The target is bacterial phosphopantetheine adenylyltransferase.

Target sequence: MNKKLAIYPGTFDPVTNGHIDIVERSLDIFDEIIIAVLVNKNKKPVFSTEERVSLLKKATAHLNGVKVGSYDGLLVDYLRNNKCNVVLRGLRAATDLEYEFQLATTNNMMDPGIETVFLMTSNNYTFLTSSVIREAYSCGGELPKCVPDVVHKALKEKFSK

Starting minibinder sequence: MKLEIIYPSKNKIIYRFKQKEGKNKPIVVLSHESDDKEELKSFEEFVIEFLKKEGKVKIIYRN

Every structure and outcome here is a computer prediction, and none has been measured in a lab.

## Candidate 1

Q: Binder F17, on strand 2, rests against target F101. Binder V29, on strand 3, touches target E115 and forms backbone hydrogen bonds with T116 and F118. How do F17→I and V29→T together change affinity?

A: They are predicted to raise it greatly, and this candidate becomes the baseline, the design that further changes build on. I17 still touches F101, where binder L51 replaces M1 as a contact. T29 keeps the backbone pairing and adds a hydrogen bond to E115. A small hydroxyl plausibly suits that acidic neighbour, though either change could be responsible.

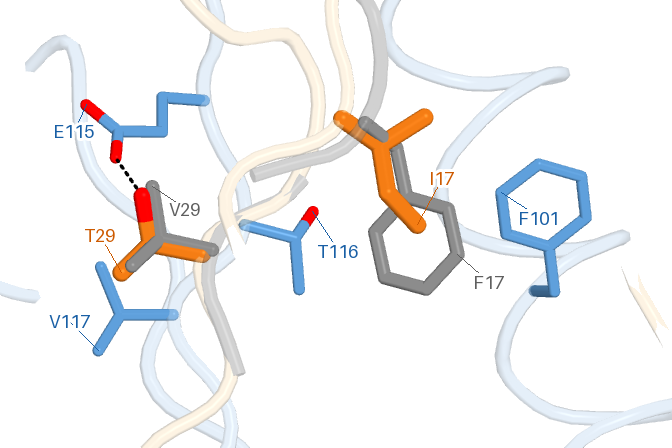
V29→T and F17→I, with old side chains in gray, new ones in orange, and target F101, E115, T116 and V117 in blue. Here and below, any dashes link polar atoms that lie close in one sampled model; only those that persist from model to model count as bonds in the text.

## Candidate 2

Q: Binder T29 hydrogen-bonds to target E115, while E54, on the binder's helix, only grazes target F101. Could T29→W with E54→S weaken the interaction?

A: Yes, it likely weakens it a great deal. W29 keeps the hydrogen bonds and reaches target V117, binder K25 meets E115, and S54 makes no lasting contact. Tryptophan may be too bulky beside the paired strands, but its effect cannot be separated from the serine's.

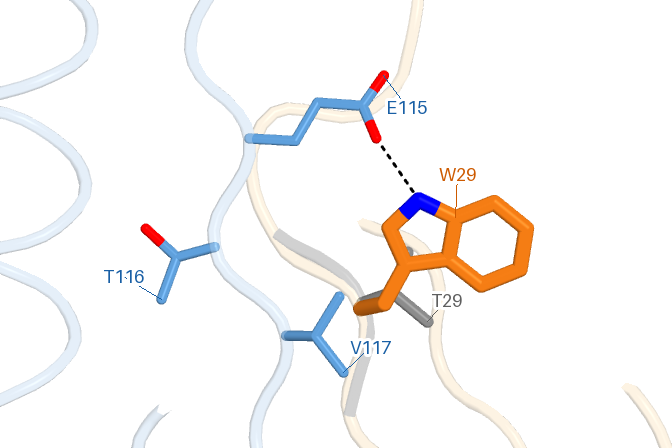
T29→W beside target E115, T116 and V117.

## Candidate 3

Q: Binder P26, in the loop before strand 3, brushes target E115. If your budget covers only variants that improve binding, does P26→K qualify?

A: It doesn't; predicted binding falls sharply. K26 hydrogen-bonds to target T105 and lies against N108, gains that do not explain the decline. Proline's rigidity may help position the start of the strand.

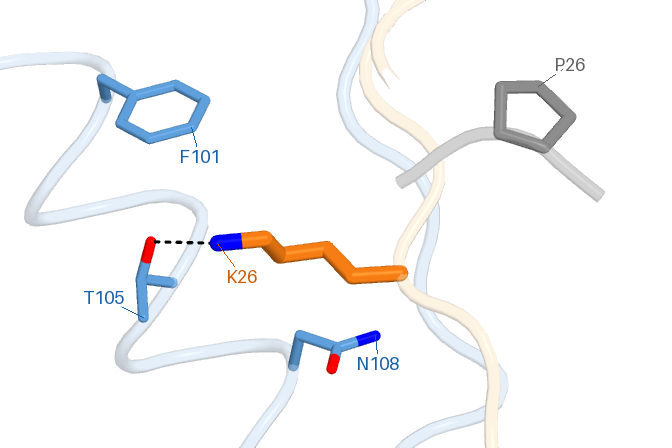
P26→K near target F101, T105 and N108, with the old binder laid onto the new pose.

## Candidate 4

Q: Binder V28 sits against target F101 and F118. Does the V28→L variant bind more tightly than the baseline?

A: No; modelled binding is much weaker. L28 touches both rings, while binder E39 loses its hydrogen bond to target N123. Valine branches at its beta carbon, next to the backbone, which favors a strand. Leucine branches farther out and may fit less well despite being hydrophobic too.

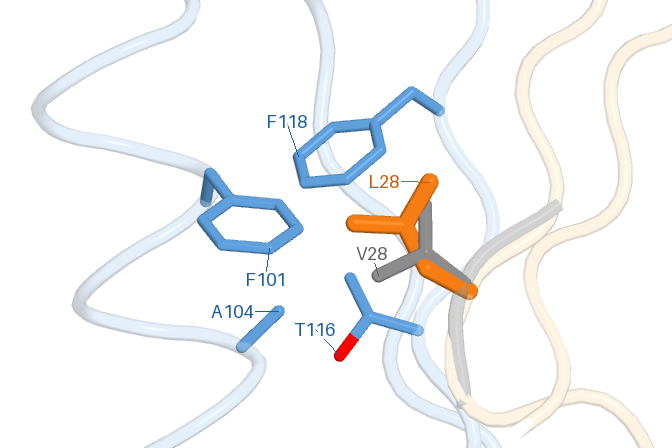
V28→L among target F101, A104, T116 and F118.

## Candidate 5

Q: Binder V28 contacts target F101 and F118, and its neighbour T29 hydrogen-bonds to target E115. Do V28→W and T29→W damage binding?

A: They do; computed binding suffers badly. W28 adds target A104 and T116, and W29 adds target I29 and V117. At F101, binder E54 gains contact and I17 loses it. The two large rings touch more of the target, but may sit awkwardly along closely paired strands.

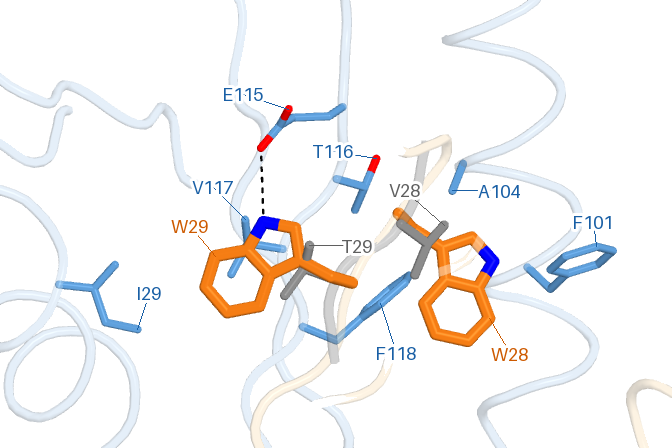
V28→W and T29→W with target I29, F101, A104, E115, T116, V117 and F118.

## Candidate 6

Q: Binder loop residue Q19 skims target N108, and S31, on strand 3, pairs its backbone with target F118 and M120. How do Q19→Y and S31→T change affinity?

A: They probably lower it. Y19 only brushes target T105, and T31 keeps the backbone bond to F118 but loses the one to M120. Shorter strand pairing could explain the drop, although either change might cause it.

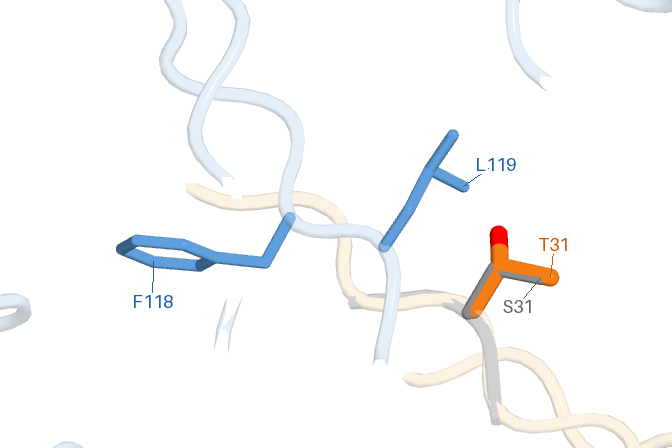
S31→T beside target F118 and L119.

## Candidate 7

Q: Binder T29 offers a hydrogen bond to the acidic target residue E115. Could T29→R weaken the interaction with the target?

A: Yes, it is expected to weaken it severely. R29 forms a salt bridge with E115, touches target V117 and retains the backbone pairing, so the contacts alone do not explain this. Complementary charge apparently cannot make up for replacing a compact, strand-favoring residue with a long, flexible one.

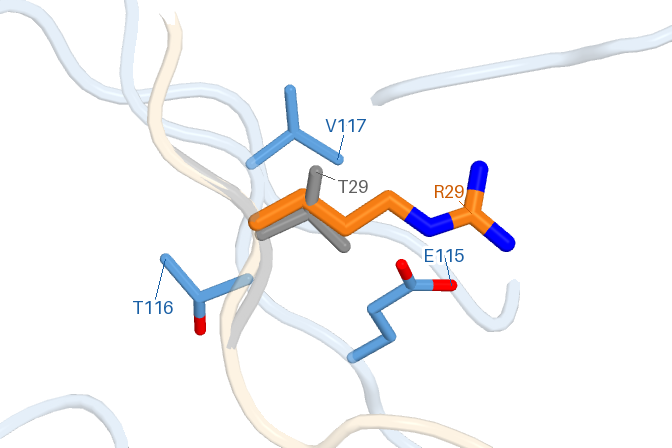
T29→R beside target E115, T116 and V117.

## Candidate 8

Q: Binder T29 bonds to target E115 and to the backbone of T116 and F118. With funds only for tighter binders, does T29→Y make the cut?

A: It doesn't; predicted binding goes far down. Y29 keeps the backbone bonds and leans on target V117, but loses the bond to E115. Tryptophan and arginine keep a bond there and their candidates also fare poorly, so size and the loss of beta branching are likelier common causes.

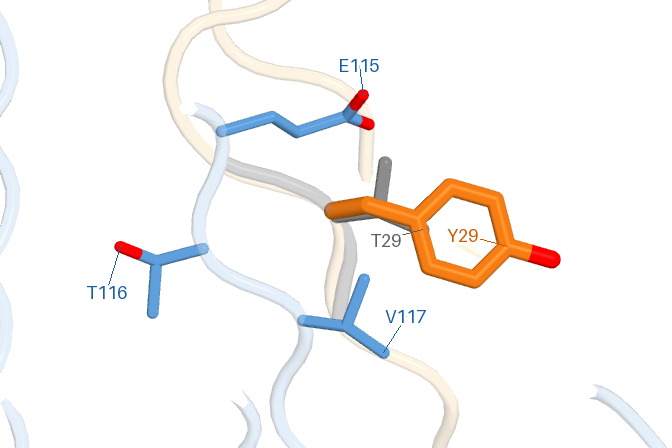
T29→Y beside target E115, T116 and V117.

## Candidate 9

Q: Binder L30, on strand 3, nestles against target L91 and F118. Does the L30→Q variant bind more tightly than the baseline?

A: No; binding is predicted to be far weaker. The binder cannot be placed reliably on the target, so there are no new contacts to read. Burying a polar amide against this hydrophobic patch is probably costly.

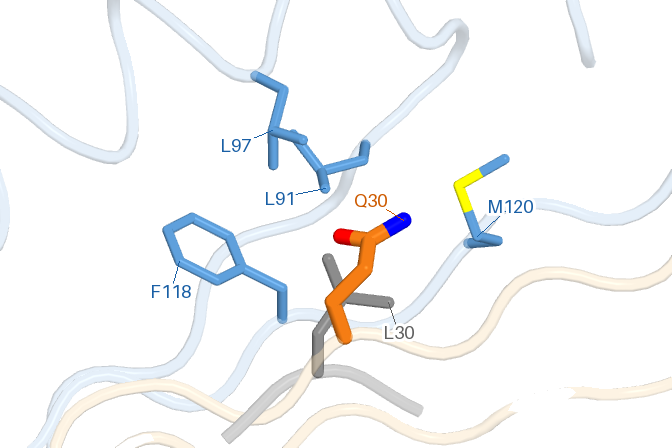
L30→Q with target L91, L97, F118 and M120.

## Candidate 10

Q: On binder strand 3, V28 touches target F101 and F118, and H32 touches target M120. Would you judge V28→F with H32→V harmful to binding?

A: Yes; modelled binding suffers greatly, and no trustworthy arrangement of the complex emerges. Phenylalanine may crowd the target's two rings, consistent with the leucine and tryptophan candidates at position 28, but H32→V could contribute too.

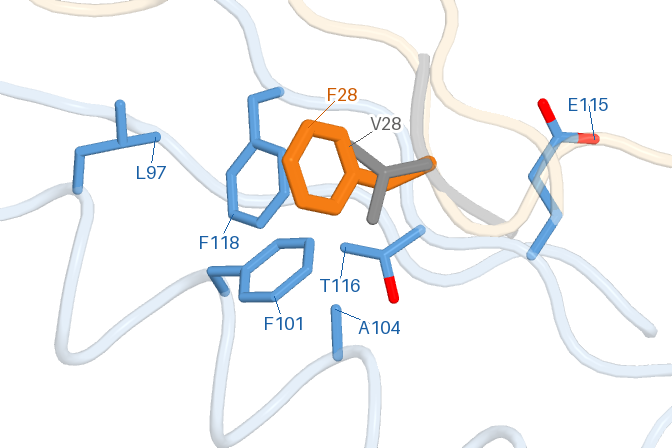
V28→F with target L97, F101, A104, E115, T116 and F118.

## Candidate 11

Q: Binder V28 lies against target F101 and F118, and binder L30 against target L91 and F118. How do V28→I and L30→I change affinity?

A: They probably raise it, and both enter the baseline. I28 keeps both rings and adds target A104, while I30 keeps F118 but leaves L91. Binder T29 now reaches target V117, and binder E54 replaces I17 against F101. Isoleucine is hydrophobic and beta-branched, so it may support the strand while filling a little more space at 28. Neither change is tested alone.

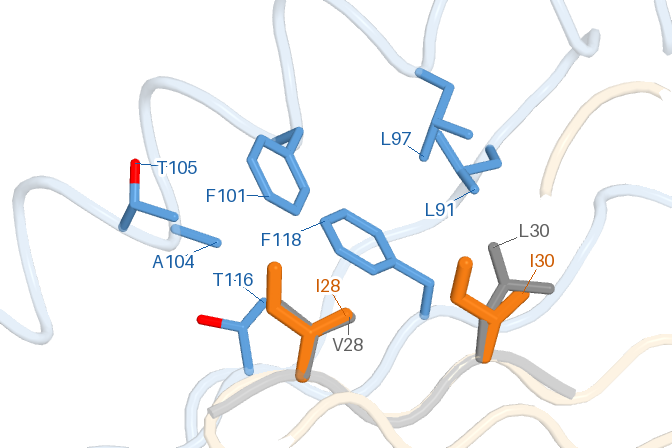
V28→I and L30→I among target L91, L97, F101, A104, T105, T116 and F118.

## Candidate 12

Q: Binder Q19 grazes target N108, and E39, on the binder's helix, hydrogen-bonds to target N123. Could Q19→L with E39→Y weaken the interaction?

A: Unlikely; it is predicted to stay similar, and neither change is kept. L19 has no stable contact, Y39 lightly touches target R92, M120 and N123, and binder T29 loses its hydrogen bond to target E115. This suggests that neither the N123 bond nor the E115 bond is essential.

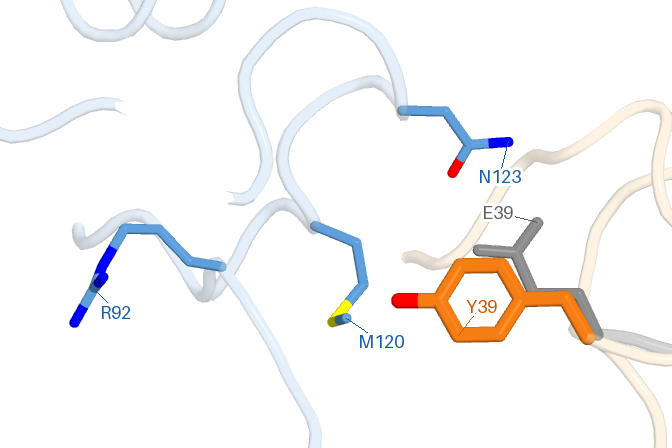
E39→Y near target R92, M120 and N123.

## Candidate 13

Q: Binder I28 fits against target F101, A104 and F118, and binder H32 against target M120. If you can afford only improved binders, does I28→Q with H32→T earn a place?

A: It doesn't; computed binding drops steeply. Q28 keeps those neighbours and adds hydrogen bonds to target T105 and the F101 backbone. T32 still touches M120, while binder E54 leaves F101. The new bonds may not repay the cost of stripping water from glutamine, though H32→T may share the blame.

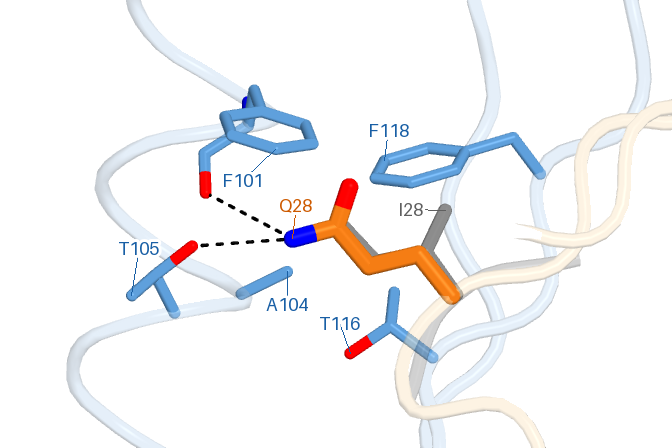
I28→Q among target F101, A104, T105, T116 and F118.

## Candidate 14

Q: Binder S31 meets target F118 and M120 through backbone hydrogen bonds. Does the S31→I variant bind more tightly than the baseline?

A: Yes, it is predicted to bind more tightly, and the change joins the baseline. I31 preserves both bonds and adds contact with target L119, although binder T29 loses touch with target V117. Covering the hydrophobic L119 is the likely benefit. Threonine, also beta-branched, makes no such contact in candidate 6.

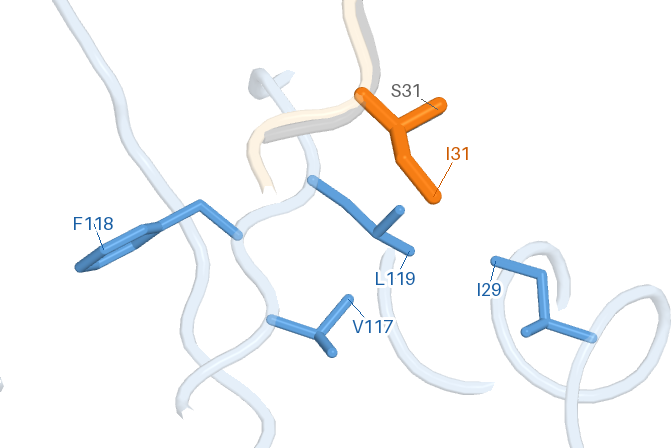
S31→I near target I29, V117, F118 and L119.

## Candidate 15

Q: Binder H32 rests on target M120, and F46, on the binder's helix, touches target A94 and L97. Do H32→Y and F46→L damage binding?

A: They don't; predicted binding holds about steady, and the baseline stays as it is. Y32 still meets M120, and L46 keeps A94 but loses L97. Binder E54 also leaves target F101. Both positions seem to allow some variation, unless the two effects cancel.

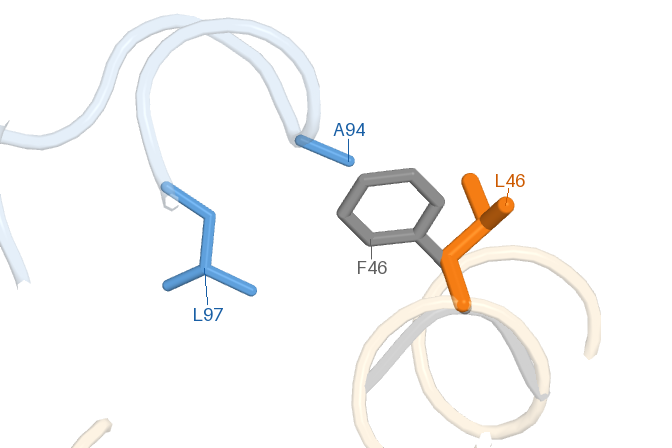
F46→L beside target A94 and L97.

## Candidate 16

Q: On the binder's helix, E39 now only skims target N123, while F50 spans target L97, E98 and F101. How do E39→Y and F50→I change affinity?

A: They probably lower it. Y39 brushes target M120, and I50 keeps E98 and F101 but loses L97. Binder I17 and T29 regain target F101 and V117 respectively, and binder K53 forms a salt bridge with E98. Since E39→Y appears tolerated in candidate 12, losing the broad ring at 50 is the likelier cause, though it is not isolated.

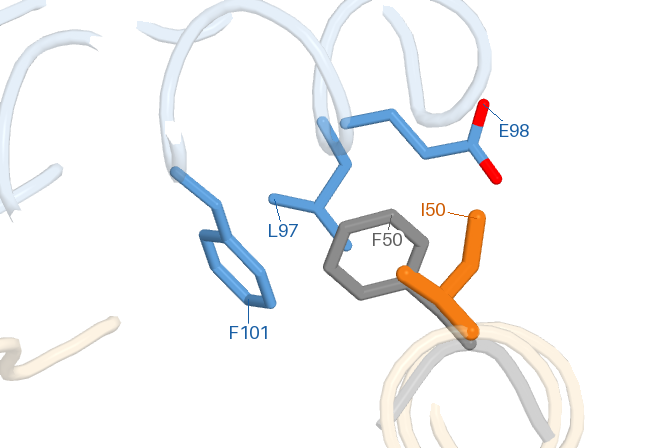
F50→I beside target L97, E98 and F101.

## What the target wants

Candidate 14 is the best design overall and is predicted to bind far better than the start. It carries F17→I, V28→I, V29→T, L30→I and S31→I.

Final sequence: MKLEIIYPSKNKIIYRIKQKEGKNKPIITIIHESDDKEELKSFEEFVIEFLKKEGKVKIIYRN

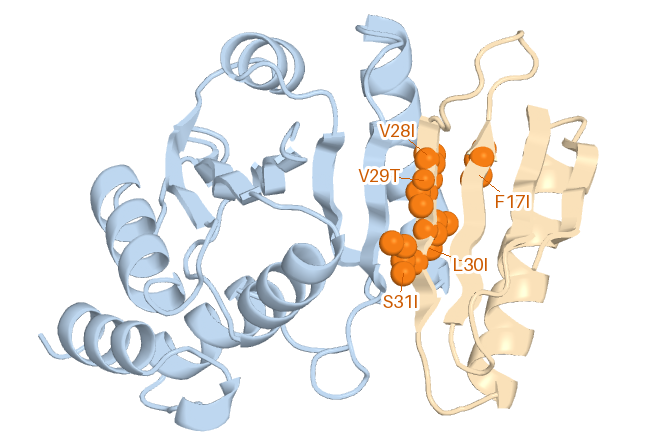
The whole final complex, with the target in pale blue, the binder in pale orange and side chains that differ from the start as orange spheres.

The predictions favor a binder strand whose positions 27, 29 and 31 pair with the backbone of target T116, F118 and M120, and whose side chains are compact and beta-branched. That means isoleucine at 28 against target F101, A104 and F118, a hydrophobic residue at 30 against F118, and isoleucine at 31 over L119. At binder position 29 they favor a small residue such as threonine, whose shape may matter more than its hydrogen bond to target E115.

The binder's helix supplies a second hydrophobic surface, with F43, F46, F50 and L51 covering target A94, L97, F101 and M120. The predictions lean toward keeping the aromatic ring at binder position 50, while 39 and 46 appear more forgiving.

They disfavor lysine in place of binder P26, leucine or aromatic rings at 28, large side chains at 29, and glutamine at the hydrophobic positions 28 and 30. Several such changes add contacts while predicted binding falls, so a new contact seems worthwhile only when the side chain also suits its backbone and surroundings.